Scientist: How does the starting minibinder sit on its target, an XRE family transcriptional regulator from Paenibacillaceae?

Target: MAKRRFVTNIQEVRKERGMTQQEVGQGFRKPVDITMISRWERGVVRPTATNLLELARVLKINPAKLHFVEDRQDSL

Starting binder: SIKIIIKILSYLIMILTEYYEEVEERAERNGSKEDEILAKMLKKILEILIELHLNLINEEEQQQQQELDDDDDDDDDDEERRRRSQ

Colleague: Every structure here is a model, and every effect on binding a prediction. The binder's first helix lays Ile13, Thr17 and Tyr20 against the target's Ala64, Pro63 and Leu53. Its second helix runs from the target's Ala49 and Thr50 to a strand carrying Val69 and Glu70. Binder Glu24 and Glu51 form salt bridges with target Arg29 and Arg46, respectively.

Scientist: Take the binder edits Ile5→Thr/Glu67→Ala/Arg81→Ala. None of the old residues keeps contact with the target.

Colleague: Predicted binding is essentially unchanged, so the start remains the incumbent, our best design so far. The replacements also stay clear of the target.

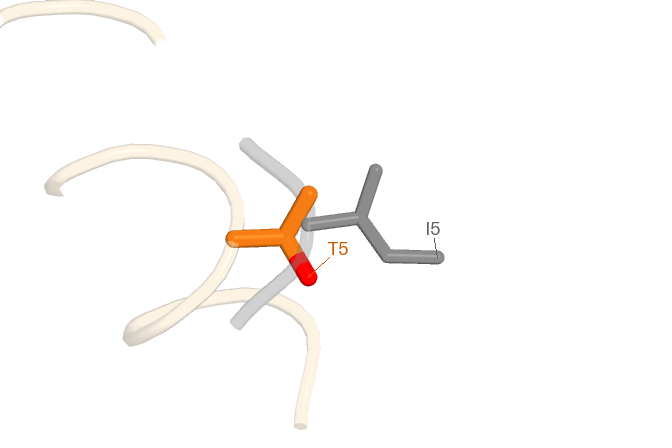
Ile5→Thr, with no target residue near enough to draw; close-ups show old side chains in gray, new ones in orange and target residues in blue. These views use one predicted model apiece and draw its polar contacts as dashes; the text goes by what most predictions agree on, which may be fewer bonds.

Scientist: And Glu18→Ser/Asn58→Thr/Asp76→Ser? Only Asn58 makes contact, hydrogen-bonding to the backbone of target Glu70.

Colleague: That variant underperforms in silico. Thr58 merely grazes Glu70, probably too short to make the bond.

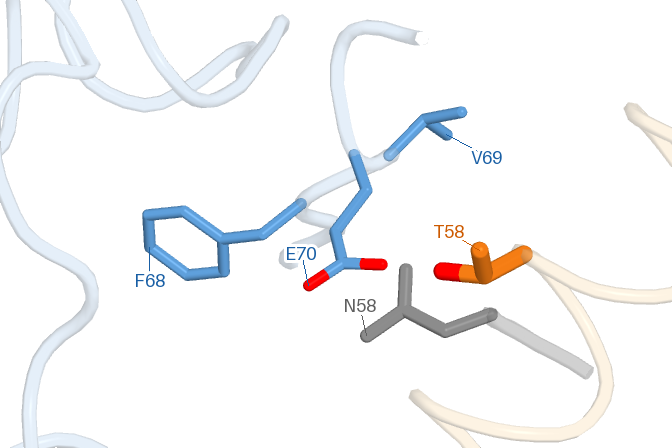
Asn58→Thr beside target Phe68, Val69 and Glu70.

Scientist: What about Gln65→Met/Asp73→Gly/Asp78→Ala, all without lasting contacts?

Colleague: The prediction is about level, and the incumbent stays. The new residues gain no partners, and binder Leu54 loses touch with target Phe68 at no evident cost.

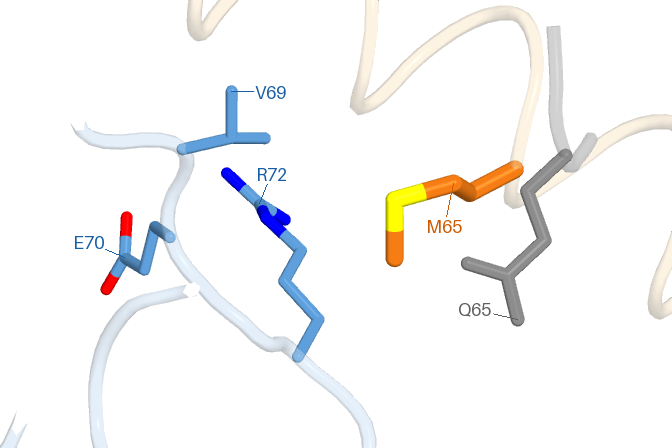
Gln65→Met near target Val69, Glu70 and Arg72, with the old binder overlaid on the new pose.

Scientist: Ile57→Lys/Glu61→Tyr/Gln65→Met? In the second helix, Ile57 brushes target Val69, Glu61 rests against it, and Gln65 is free.

Colleague: This comes out ahead in the prediction and becomes the incumbent. Lys57 lightly reaches the target's Ala64, Leu66, His67 and Val69, while Met65 stays free. Tyr61 meets Val69, and a ring may suit that nonpolar neighbor better than a carboxylate, though no edit is isolated.

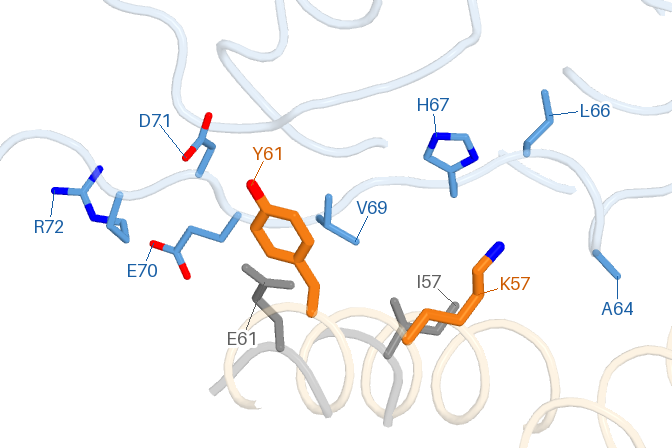
Glu61→Tyr and Ile57→Lys near target Ala64, Leu66, His67 and Val69.

Scientist: Ser10→Thr/Thr17→Leu/Glu51→Arg? Ser10 skims target Ala64, Thr17 sits on Pro63, and Glu51 pairs with Arg46.

Colleague: The set is expected to reduce affinity. Thr10 presses on Ala64 and Leu17 keeps Pro63, but the salt bridge disappears. Putting a positive charge near the target's arginine is the likely problem.

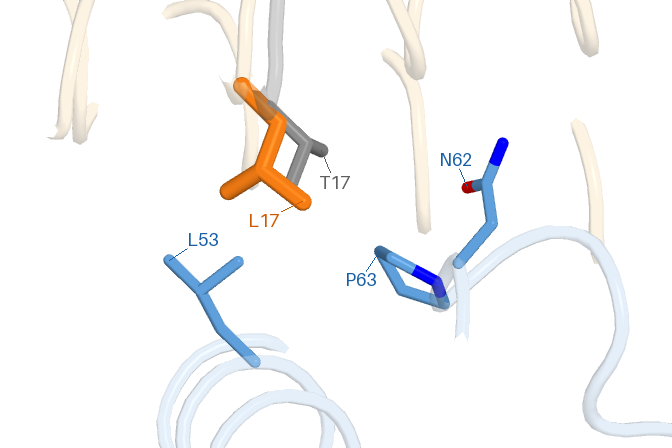
Thr17→Leu beside target Leu53, Asn62 and Pro63.

Scientist: Consider Ile13→Met/Glu47→Arg/Leu54→Asp. Ile13 covers target Pro63 and Ala64, Glu47 meets Ala49 and hydrogen-bonds to Thr50, and Leu54 lies against Arg46 and Leu52.

Colleague: It is predicted to bind far more weakly. Met13 loses Pro63, Arg47 loses Thr50, and Asp54 leaves both partners. A charge is probably ill suited to the leucine's nonpolar spot, but all three losses may count.

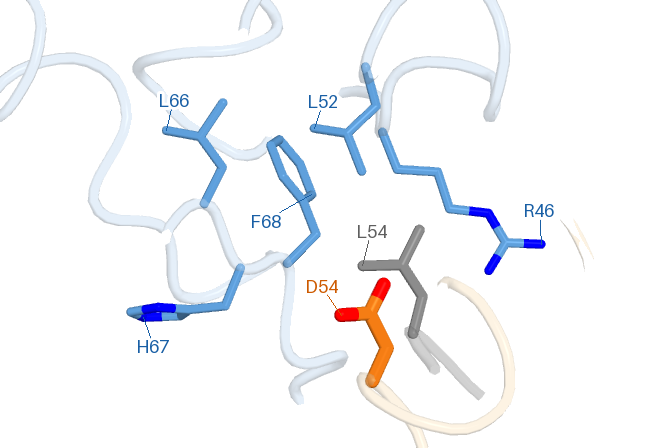
Leu54→Asp among target Arg46, Leu52 and Phe68.

Scientist: Tyr20→Met/Leu46→Trp/Tyr61→Glu? Tyr20 and Leu46 both touch target Leu53, and Tyr61 touches Val69.

Colleague: It falls far behind in the prediction, with no reliable placement on the target. Tryptophan might crowd Leu53, but there are no trustworthy contacts to check.

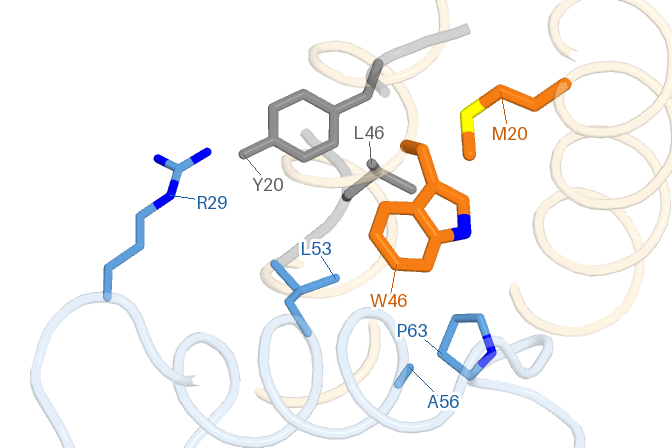
Leu46→Trp and Tyr20→Met around target Arg29, Leu53 and Pro63.

Scientist: Glu47→Tyr/Asn55→Leu/Gln62→Tyr? Glu47 bonds to target Thr50, Asn55 grazes Arg46, and Gln62 bonds to Glu70's backbone.

Colleague: Expect a large reduction in affinity. Tyr62 keeps that bond and adds target Arg72, but Leu55 touches nothing, Tyr47 loses Thr50, and binder Ile50 slips off Ala49 and Pro63. Gains at the edge apparently cannot repay a loosened center.

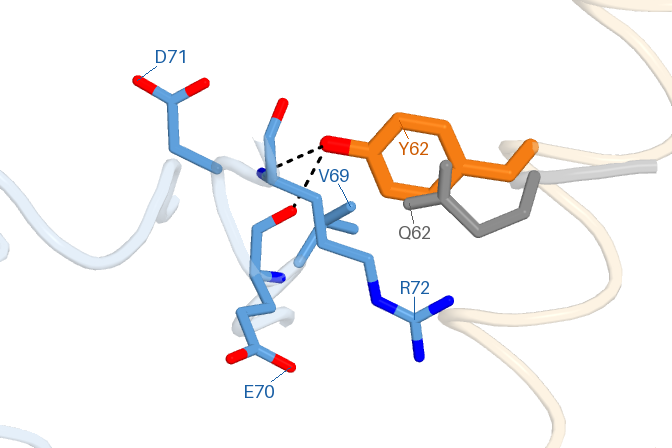
Gln62→Tyr near target Glu70 and Arg72, with the old binder overlaid on the new pose.

Scientist: Glu24→Tyr/Glu47→Asp/Ile50→Lys? Glu24 pairs with target Arg29, Glu47 holds Thr50, and Ile50 nestles among Ala49, Leu52, Leu53 and Pro63.

Colleague: This underperforms badly in silico, and its position on the target is uncertain. Burying lysine in that hydrophobic patch is a plausible cause, though the other edits also alter interface residues.

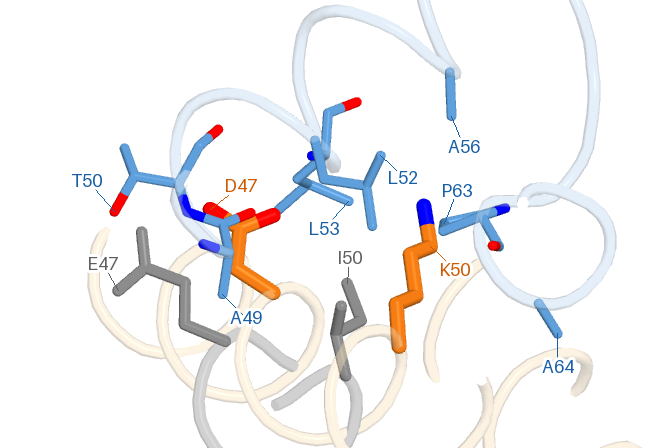
Ile50→Lys and Glu47→Asp near target Ala49, Thr50, Leu53 and Pro63, with the variant overlaid on the earlier pose.

Scientist: Glu51→Tyr/Leu54→Phe/Tyr61→Thr? The first two contact target Arg46, Leu54 also meets Leu52, and Tyr61 meets Val69.

Colleague: Much weaker binding is predicted. Thr61 keeps Val69, but Tyr51 loses the salt bridge, and Phe54 trades Leu52 for the target's Phe6 and Phe68. Binder Ile50 again leaves Ala49 and Pro63, so the larger ring may be displacing the helix.

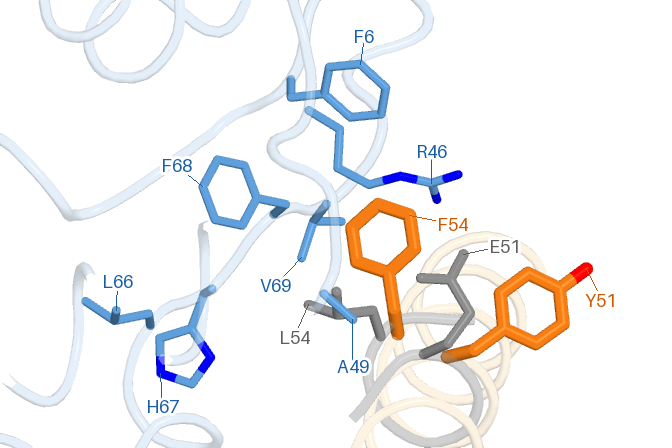
Leu54→Phe and Glu51→Tyr near target Phe6, Arg46 and Phe68.

Scientist: Tyr19→Arg/Gln63→Arg/Asp73→Gly? None of these holds on to the target.

Colleague: The variant outperforms the incumbent in silico and replaces it. The new residues make no lasting contact either. Binder Lys57 gains a hydrogen bond to target Leu66's backbone, and binder Asn58 settles against Glu70, but the contacts don't reveal how the edits cause this.

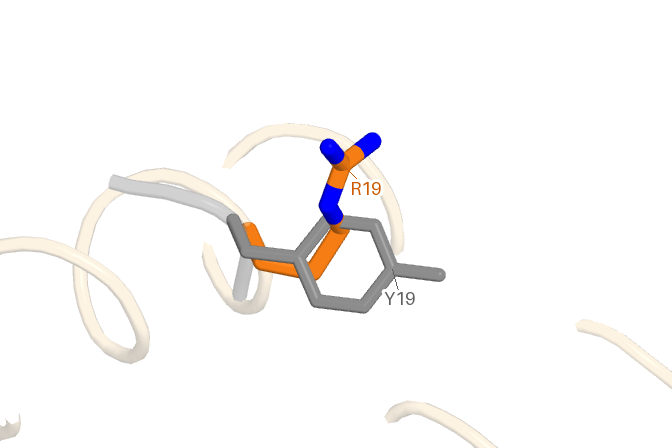
Tyr19→Arg, with no target residue near enough to draw.

Scientist: Glu21→Asn/Leu54→Phe/Met65→Leu? Glu21 brushes target Arg57, Leu54 contacts Arg46 and Leu52, and Met65 is free.

Colleague: It comes out far behind in the prediction. Asn21 and Leu65 behave like their predecessors, while Phe54 again swaps Leu52 for Phe6 and Phe68. Binder Lys57 loses its backbone bonds to target Ala64 and Leu66, strengthening the suspicion that phenylalanine is too bulky.

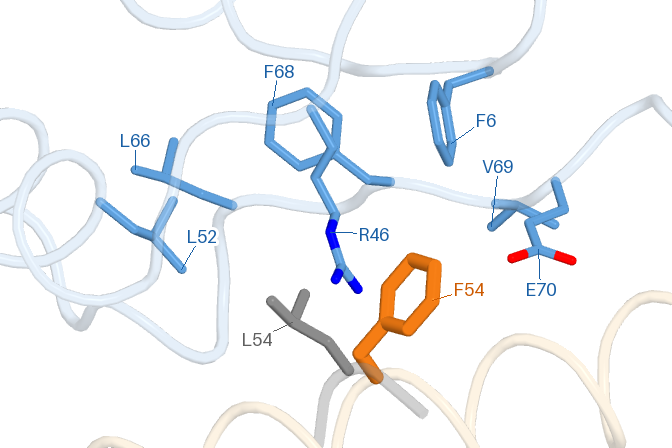
Leu54→Phe among target Phe6, Arg46, Leu52 and Phe68.

Scientist: And Glu21→Asp/Glu51→Lys/Leu54→Ala, which changes the light touch on target Arg57, the Arg46 salt bridge and the Leu52 contact?

Colleague: That is expected to reduce affinity sharply. Asp21 and Lys51 have no partners, and Ala54 only skims Arg46. Alanine probably underfills the space, although the charge reversal could matter as much.

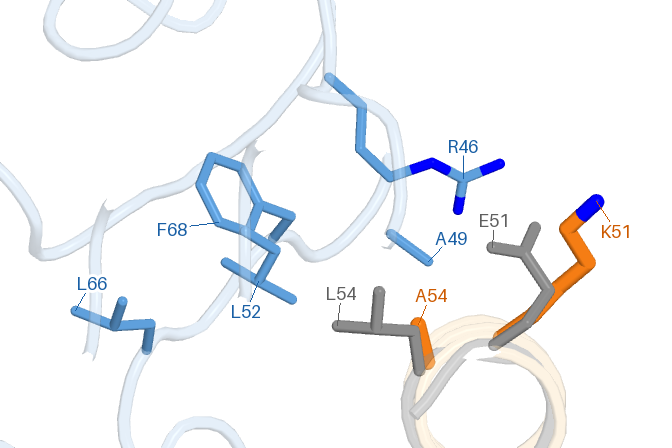
Leu54→Ala and Glu51→Lys near target Arg46 and Leu52.

Scientist: His53→Trp/Tyr61→Gln/Gln62→Asn? These meet target Ala64, Val69 and Glu70's backbone, respectively.

Colleague: The variant is predicted to bind more weakly. Trp53 keeps Ala64, Gln61 shifts to Glu70, and Asn62, perhaps too short, loses its bond. Binder Lys57's backbone bonds also go, suggesting a looser hold along this stretch.

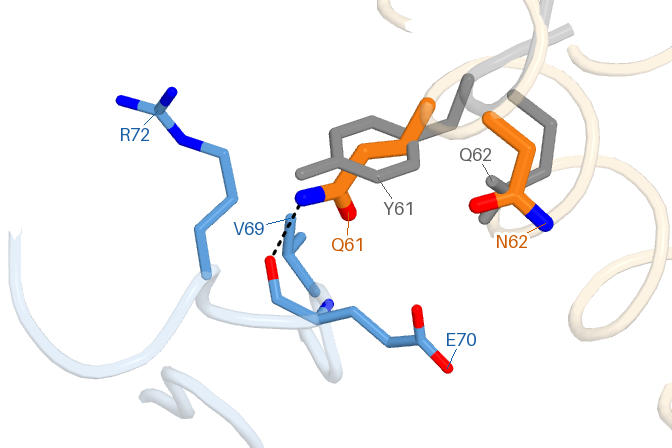
Tyr61→Gln and Gln62→Asn near target Val69, Glu70 and Arg72, with the old binder overlaid on the new pose.

Scientist: Ser10→Gly/Met14→His/Gln66→Asp? Ser10 skims target Asn62 and Ala64, Met14 rests on Asn62, and Gln66 is free.

Colleague: These edits are expected to enhance affinity, giving a new incumbent. Gly10 and His14 keep the old contacts. Asp66 forms a salt bridge with target Arg72, which binder Tyr61 now touches too. That charge pairing is the likeliest reason, though it isn't tested alone.

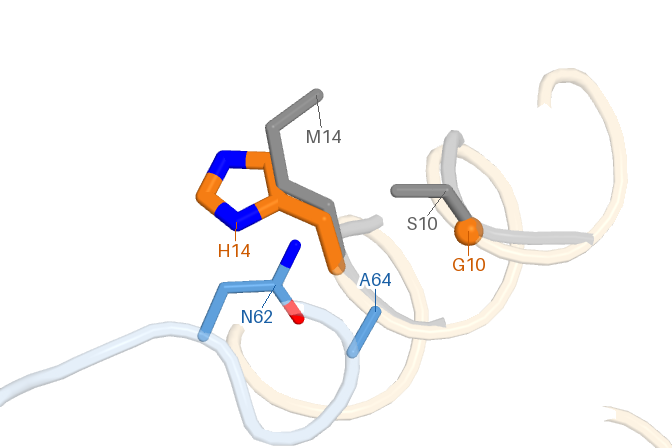
Ser10→Gly and Met14→His beside target Asn62 and Ala64.

Scientist: Thr17→Val/Glu47→Phe/Lys57→Tyr? Thr17 touches target Pro63, Glu47 bonds to Thr50, and Lys57 bonds to His67 and the backbones of Ala64 and Leu66.

Colleague: It underperforms in silico. Val17 keeps Pro63, and Phe47 covers Ala49 and Thr50 without the hydrogen bond. Tyr57 retains the His67 bond but neither backbone bond. Added nonpolar contact seems a poor substitute for those polar links.

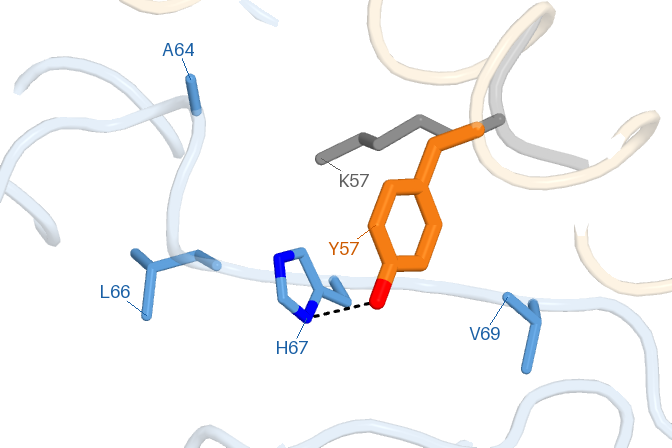
Lys57→Tyr near target Ala64, Leu66, His67 and Val69.

Scientist: Which design is best overall, and what does this target want?

Colleague: The incumbent, carrying Ser10→Gly/Met14→His/Tyr19→Arg/Ile57→Lys/Glu61→Tyr/Gln63→Arg/Gln65→Met/Gln66→Asp/Asp73→Gly. It is predicted to bind far more tightly than the start, with a confidently modeled interface.

Final binder: SIKIIIKILGYLIHILTERYEEVEERAERNGSKEDEILAKMLKKILEILIELHLNLKNEEYQRQMDELDDDDGDDDDDEERRRRSQ

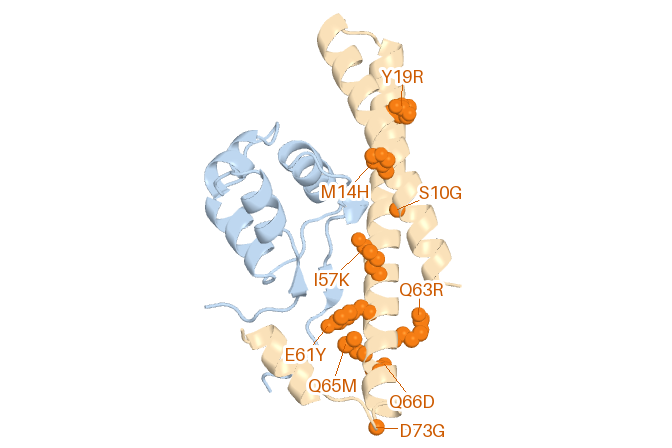
The final complex, with the target pale blue, the binder pale orange and side chains that differ from the start as orange spheres.

Colleague: The predictions favor a snug nonpolar center, with binder Ile13, Tyr20, Leu46, Ile50 and Leu54 covering the target's Ala49, Leu52, Leu53, Pro63 and Ala64. Around it, they favor hydrogen bonds from binder Glu47 to target Thr50, and from binder Lys57, Asn58 and Gln62 to exposed target backbone, plus Tyr61 against target Val69. Acidic binder residues suit the target's arginines: Glu24 and Glu28 for Arg29, Glu51 for Arg46, and Asp66 and Asp69 for Arg72. Since edits came in groups, individual roles remain inferences. The predictions argue against charging the center, resizing Leu54, shortening Asn58 or Gln62, and giving up Glu47's hydrogen bond or Glu51's salt bridge.